Researcher: The target is the transcription factor Pcc1 from a Candidatus Woesearchaeota archaeon: MRYKAIFQVEGNQELLYKCLSQEQDKKDRFELKIRKRPKMLEIIMLADDHIALKAITNSMSKMLELYERLEKIEL

The starting nanobody, numbered sequentially along its chain, is: QVQLQESGGGLVQAGGSLRLSCAASGTSSSIKAAGWYRQAPGKERELVAGILPGDITFYADSVKSRFTISRDNAKNTVYLQMNSLKPEDTAVYYCAAIFDDYPGRYYWGQGTQVTVSS

Predicted complex (target, then binder):
């Protein structure tokens, strides 16, 4: 069973788009597509099975958490 | 406690280079993510560069292609290589880090001054 997951990040996410567009094209078990839209960023994850789905969605969630914390850090 | 110490700042002429270091002490935990920030007099602090797991990096547009963030996990240290420096890069530079064992917290250094003369 193959899966598609879509994360959406609201707002004009120019920097996040550039950051995530650096990800290597992973062709073995999942594919990552990043689409920048005027009011949001779409993160499209295609997975060949539920194991790959869990791995890519967890990895992306962690990446987004750390990005947000660094980007919005206050002194 | 966990401490971050920046070093490598100083006075340099425009077009020159500096390498900043941010060393972690007081913990055996590895740096999970880190960022370099700068604040010029009368300006708001801005993110300059960040590094995420898998060595995924990102940069502010103002420093793209001139600055490179990197890290050495064995030394628990983050670096900022700054090339082609401009007077506009003059600021206090701060590092911040998030550690594997302290996921809900982030730590700051005290800052290091970079001054670029024309």
């Amino acid at each position: 069973m193959r899966y598609k997951a879509i994360f959406q990040v609201e707002g004009n996410q120019e920097l996040l788009y550039k950051c995530l567009s650096q990800e290597q094209d992973k062709k073995d078990r999942f594919e990552l597509k990043i689409r920048k839209r005027p009011k949001m960023l779409e993160i499209i994850m295609l997975a060949d099975d539920h194991i790959a789905l869990k791995a890519i969605t967890n990895s992306m969630s962690k990446m987004l958490e750390l990005y947000e914390r660094l980007e919005k850090i206050e002194l | 406690q966990v401490q971050l110490q920046e070093s490598g700042g100083g006075l340099v002429q425009a077009g020159g280079s500096l390498r900043l270091s941010c060393a972690a002490s007081g913990t055996s935990s590895s740096i999970k993510a880190a960022g370099w920030y700068r604040q010029a007099p009368g300006k708001e602090r801005e993110l300059v560069a960040g590094i995420l797991p898998g060595d995924i990096t990102f940069y502010a547009d103002s420093v793209k292609s001139r600055f490179t963030i990197s890290r050495d996990n064995a030394k628990n240290t983050v670096y900022l290589q700054m090339n082609s420096l401009k007077p506009e890069d003059t600021a206090v530079y701060y590092c911040a880090a998030i550690f594997d064992d302290y996921p809900g917290r982030y730590y700051w250094g005290q800052g290091t001054q970079v001054t670029v003369s024309s």

Modeller: All structures and binding outcomes here are computed predictions, and none has been measured.

Researcher: Take L52I+A96M. The binder's L52, in CDR2, rests against target M63, L66 and Y67, while A96 in CDR3 grazes target I73. What happens?

Modeller: The modelled interaction gets much weaker. I52 misses Y67, M96 only brushes L70, and binder I98 loses target L66. Isoleucine's branch near the backbone may fit this helical patch poorly, or methionine may be too long. The starting design remains the running best.

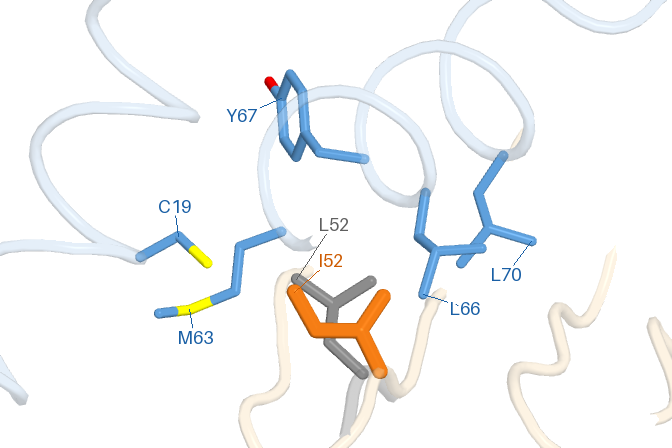
Close-up of L52I with target M63, L66 and Y67, showing the old side chain in gray, the new one in orange and target residues in blue. Dashes in these pictures mark polar contacts in a single prediction; a bond that most other predictions lack is treated as absent in the text.

Researcher: What about P103D in CDR3, where the proline's backbone hydrogen-bonds to target R69?

Modeller: Predicted binding is about the same. D103 makes no lasting contact, but binder A33 and I98 gain target L70, and A96 settles against I73, perhaps compensating. The swap is not kept.

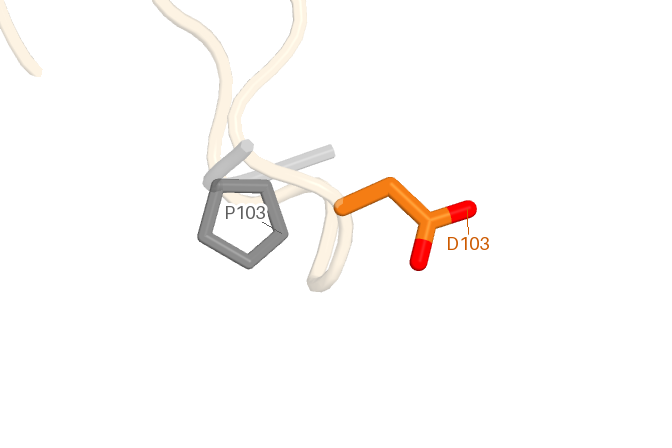
Close-up of P103D, with the old binder overlaid on the new pose and no target residue in range.

Researcher: And L52V+I98V? L52 covers target M63, L66 and Y67, and I98 in CDR3 meets L66 and R69.

Modeller: The predicted effect is strongly negative, and the binder cannot be placed reliably. Shortening both side chains may leave the hydrophobic patch around L66 underfilled. The pair is dropped.

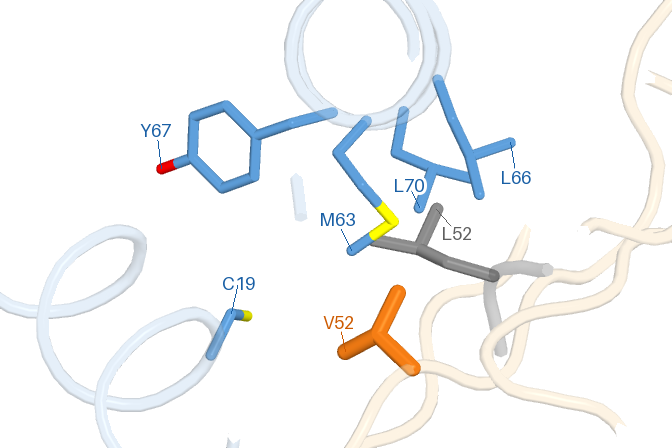
Close-up of L52V with target M63, L66 and Y67.

Researcher: F58 in CDR2 lies against target L15, C19, Y67 and L70. How does F58Y fare?

Modeller: It is predicted to impair binding and is set aside. Y58 keeps the other contacts but loses L70, so in this setting the added hydroxyl may displace the ring.

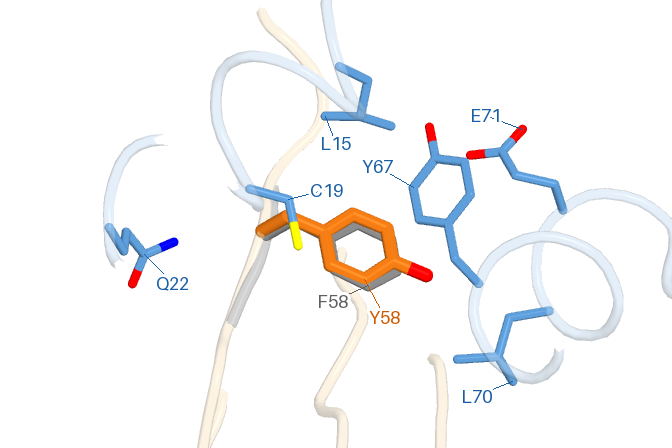
Close-up of F58Y with target L15, C19, Y67 and L70.

Researcher: What does A34L do in CDR1, where the alanine just reaches target L70?

Modeller: The modelled interaction holds steady. Leucine also only skims L70, so its bulk apparently adds little. A34 stays.

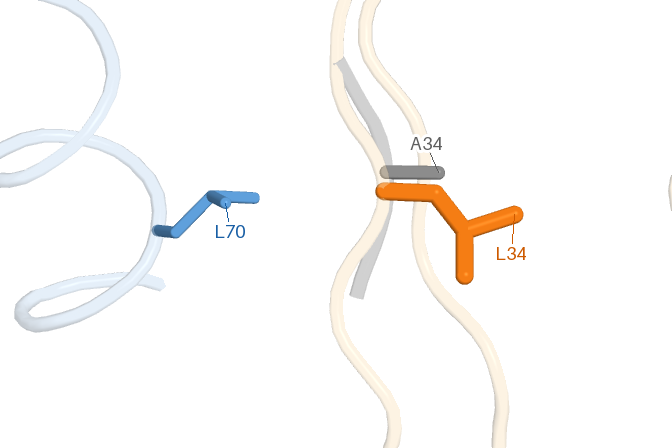
Close-up of A34L with target L70.

Researcher: Y59 in CDR2 has a glancing contact with target L15. What of Y59M?

Modeller: The predicted effect is neutral, so Y59 stays. Methionine is equally peripheral, suggesting the ring matters little, and binder W108 loses target E74 at no evident cost.

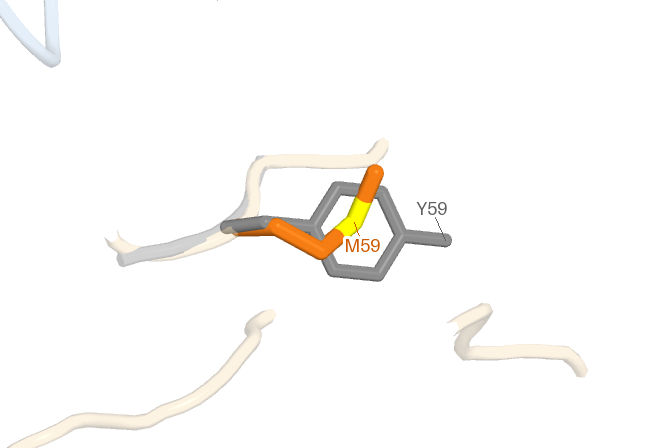
Close-up of Y59M, with no target residue near enough to draw.

Researcher: Consider A33Y+R105Y. A33 in CDR1 sits against target L66, and the backbone of R105 in CDR3 hydrogen-bonds to target R69.

Modeller: Together they are predicted to impair binding severely, leaving no dependable pose, and are discarded. A tyrosine may not fit where alanine meets the helix, though R105Y could also be responsible.

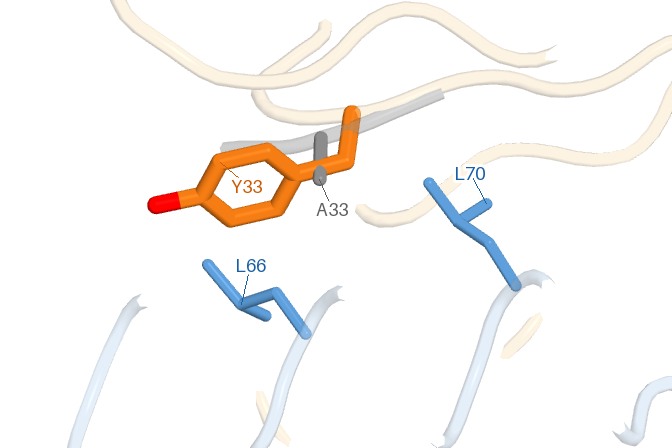
Close-up of A33Y with target L66 and L70.

Researcher: And A96T alone, replacing the alanine that grazes target I73?

Modeller: The modelled interaction gets weaker, so A96 stays. T96 brushes L70 instead. In the binder's framework, Y37 gains a hydrogen bond to the backbone of target E71, but Y94 loses L75 and W108 loses E74. A larger side chain here may nudge the target's tail aside.

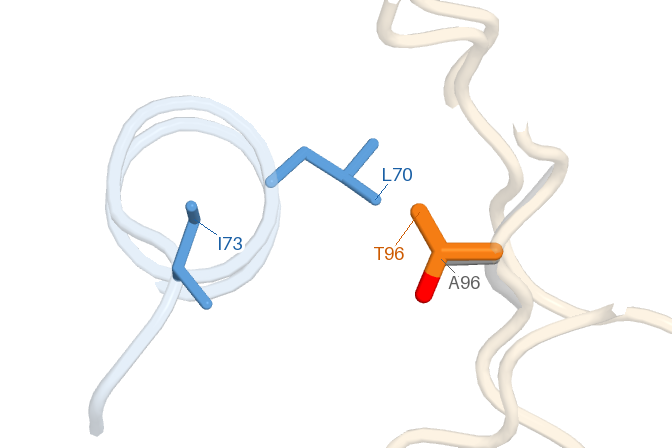
Close-up of A96T with target L70 and I73.

Researcher: What about P53S+F58L in CDR2? P53 touches target L66, and F58 spans L15, C19, Y67 and L70.

Modeller: The predicted effect is large and negative, ruling the pair out. The pose shifts, S53 merely skims M63, and L58 retains only C19 and Y67. Binder Y94 also loses target L75. Both swaps give up nonpolar contact, and losing proline may loosen the loop.

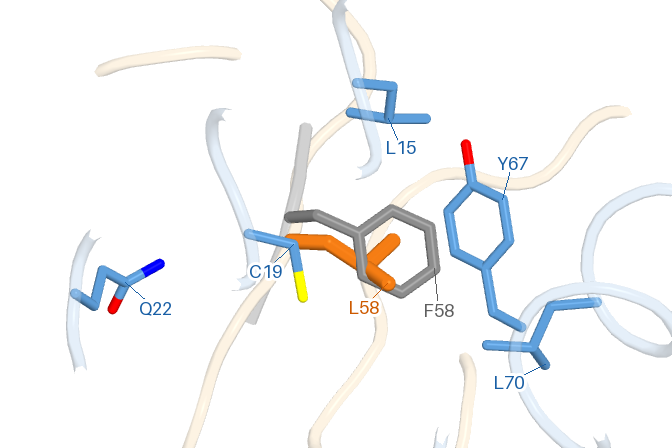
Close-up of F58L with target L15, C19, Y67 and L70.

Researcher: K32 in CDR1 leans on target L66 and lies near target K62, another positive charge. What does K32E do?

Modeller: It is predicted to improve binding, and this variant becomes the running best. E32 keeps L66 and forms a salt bridge with K62, so turning repulsion into attraction is the likely reason. Binder A33 and I98 also gain target L70, and A96 gains I73, though the same contacts appear with P103D without net benefit.

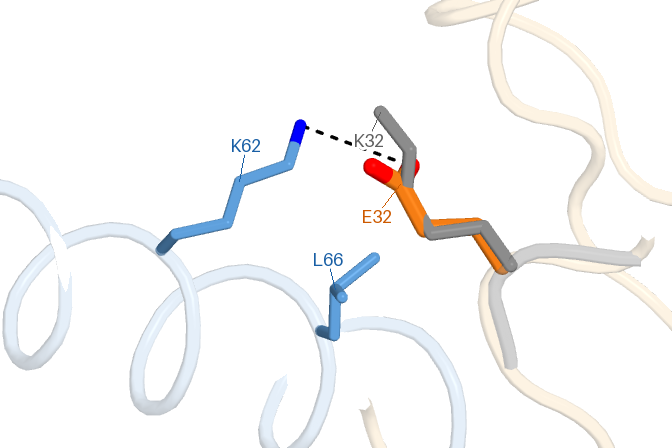
Close-up of K32E with target K62 and L66.

Researcher: On that background, how about Y59E, at the tyrosine skirting target L15?

Modeller: Predicted binding is essentially unchanged, and the swap is left out. E59 still only skirts L15, while binder I98 loses target L70. This edge position seems to tolerate even a charge.

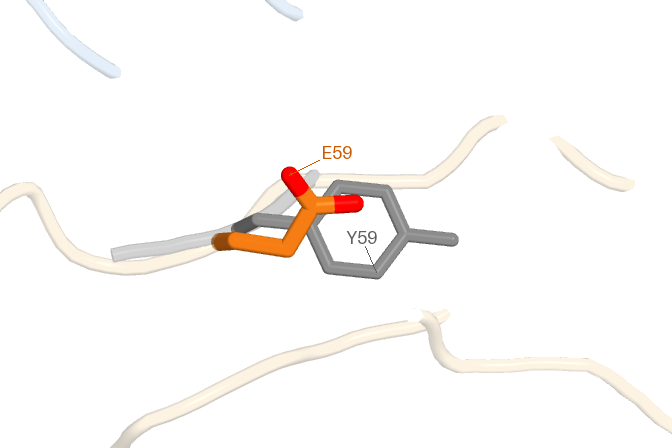
Close-up of Y59E, with no target residue in range.

Researcher: Take I51E+I98N. I51 in CDR2 lightly touches target L70, and I98 contacts L66, R69 and L70 in the running best.

Modeller: The modelled interaction gets far weaker, and neither is kept. E51 remains marginal, N98 only grazes L66, and binder P103 loses its hydrogen bond to target R69, although binder Y106 gains L70. Asparagine probably covers these leucines poorly, but a charge at 51 could also disturb CDR2.

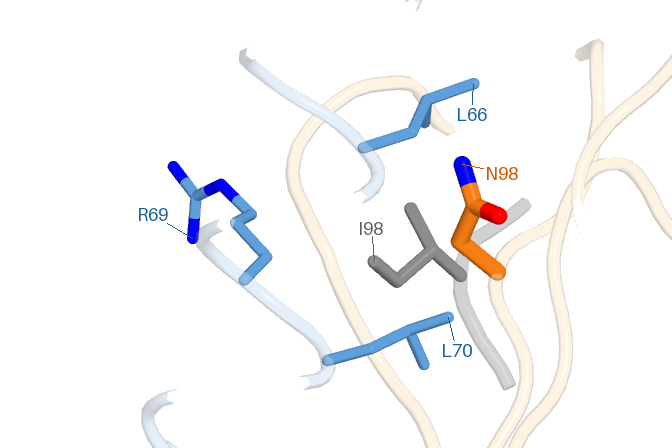
Close-up of I98N with target L66, R69 and L70.

Researcher: And I56Y+F58Y? I56 in CDR2 now touches target C19, Q22, E23 and M63, while F58 meets L15, C19, Y67 and L70.

Modeller: The predicted effect is positive, making this the running best. Y56 lies across C19, L20, Q24 and M63, Y58 holds C19 and Y67, and binder T57 gains a hydrogen bond to target Q22. The broad ring at 56 may fill the space between the target's helices. F58Y alone is predicted to hurt the starting design, which points toward I56Y, but the tyrosines could be cooperating.

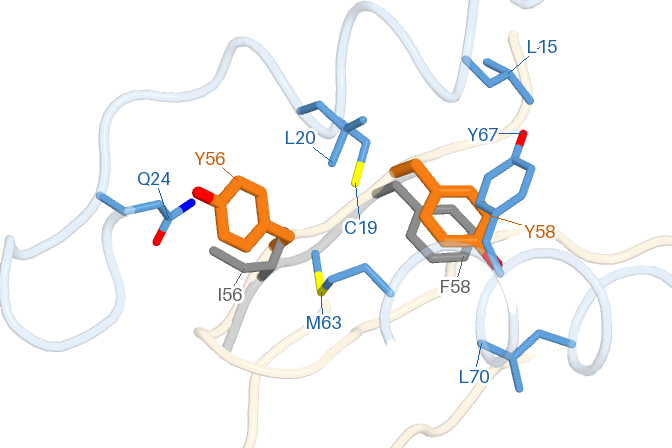
Close-up of I56Y+F58Y with target C19, L20, Q24, M63 and Y67.

Researcher: Y106 in CDR3 rests on target I73. What happens with Y106S?

Modeller: The modelled interaction is about as strong as before, so Y106 stays. Serine still reaches I73, suggesting the ring is dispensable, although binder A33 loses target L70.

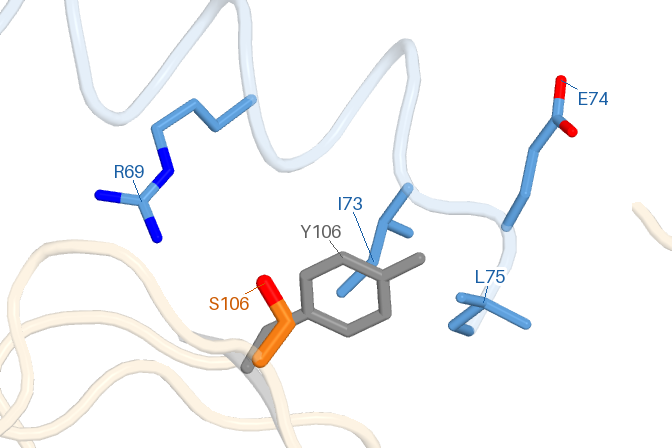
Close-up of Y106S with target R69, I73, E74 and L75.

Researcher: What of D101E, at a CDR3 residue with no consistent target contact?

Modeller: It makes no real difference to predicted binding and is not adopted. Binder Y37 picks up target L75, but E101 finds no steady partner, probably explaining the indifference.

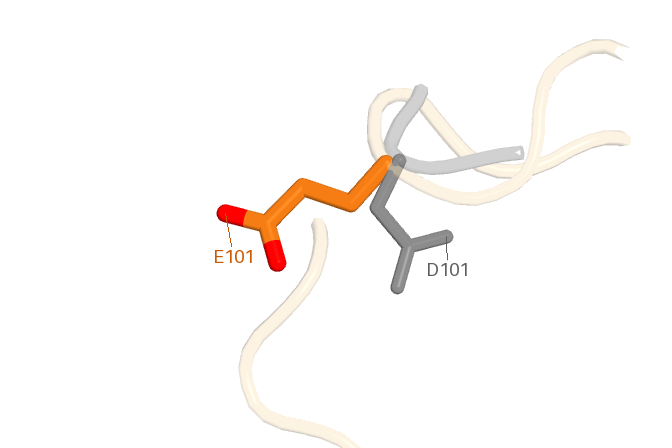
Close-up of D101E, with no target residue close enough to show.

Researcher: How does Y56S fare, replacing the ring that covers target C19, L20, Q24 and M63?

Modeller: The swap is predicted to impair binding, so Y56 stays. Serine trades that coverage for a hydrogen bond to target E23. Binder R45 gains a hydrogen bond to the backbone of target I73 and binder L52 reaches C19, while P103 loses its bond to R69. The new contacts apparently cannot replace the ring's packing.

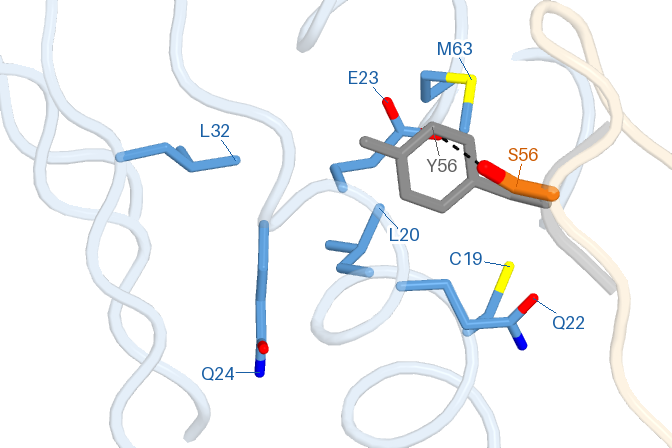
Close-up of Y56S with target C19, L20, E23, Q24 and M63.

Researcher: And L52E+Y56F? L52 sits on target M63, L66 and Y67, and Y56 on C19, L20, Q24 and M63.

Modeller: The modelled interaction weakens sharply, with no trustworthy pose, and the pair is rejected. Burying a charge at 52 against a nonpolar patch is the likelier cause, but the loss of Y56's hydroxyl is not tested separately.

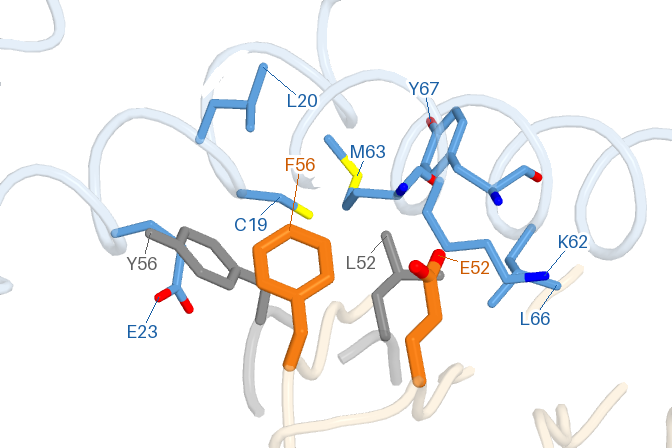
Close-up of L52E+Y56F with target C19, L20, M63, L66 and Y67.

Researcher: G104 in CDR3 makes faint contact with target R69. What does G104R do?

Modeller: The predicted effect is negligible, so G104 stays. R104 hardly engages R69, perhaps keeping the like charges apart. Binder R45 gains contact with target E74 and a hydrogen bond to the backbone of I73, without net gain.

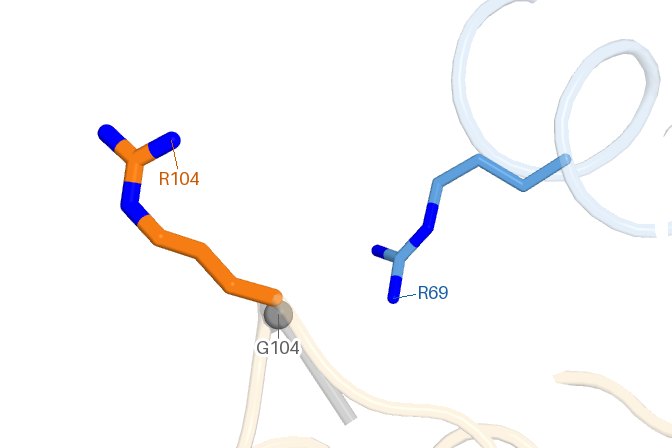
Close-up of G104R with target R69.

Researcher: Which design comes out best overall?

Modeller: The one carrying K32E+I56Y+F58Y, which is predicted to bind better than the start, with moderate confidence in its interface: QVQLQESGGGLVQAGGSLRLSCAASGTSSSIEAAGWYRQAPGKERELVAGILPGDYTYYADSVKSRFTISRDNAKNTVYLQMNSLKPEDTAVYYCAAIFDDYPGRYYWGQGTQVTVSS

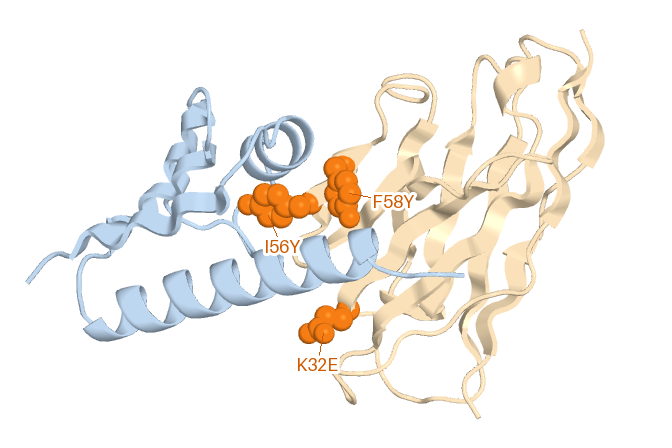
The whole final complex, with the target pale blue, the binder pale orange and the side chains that differ from the start as orange spheres.

Researcher: So what does this target want from a binder?

Modeller: The predictions favor nonpolar coverage of the target's helical face at M63, L66, Y67 and L70, supplied by binder A33, L52, P53 and I98. Variants altering these fare much worse, though always with paired swaps, so individual blame is uncertain.

They also favor glutamate at binder 32, opposite target K62, and a large aromatic at 56, over target C19, L20 and M63. Position 58 seems to suit a ring, with tyrosine favored only in the design that also has Y56. Around this core, binder T57 hydrogen-bonds to target Q22, the CDR3 backbone holds R69, and framework Y37, R45 and W108 cradle the tail at I73 and L75.

Binder positions 34, 59, 101, 103, 104 and 106 tolerate the swaps tried but offer no predicted gain. The predictions argue against a positive charge facing target K62, extra bulk at binder 96 and probably 33, and smaller or polar replacements in the hydrophobic core.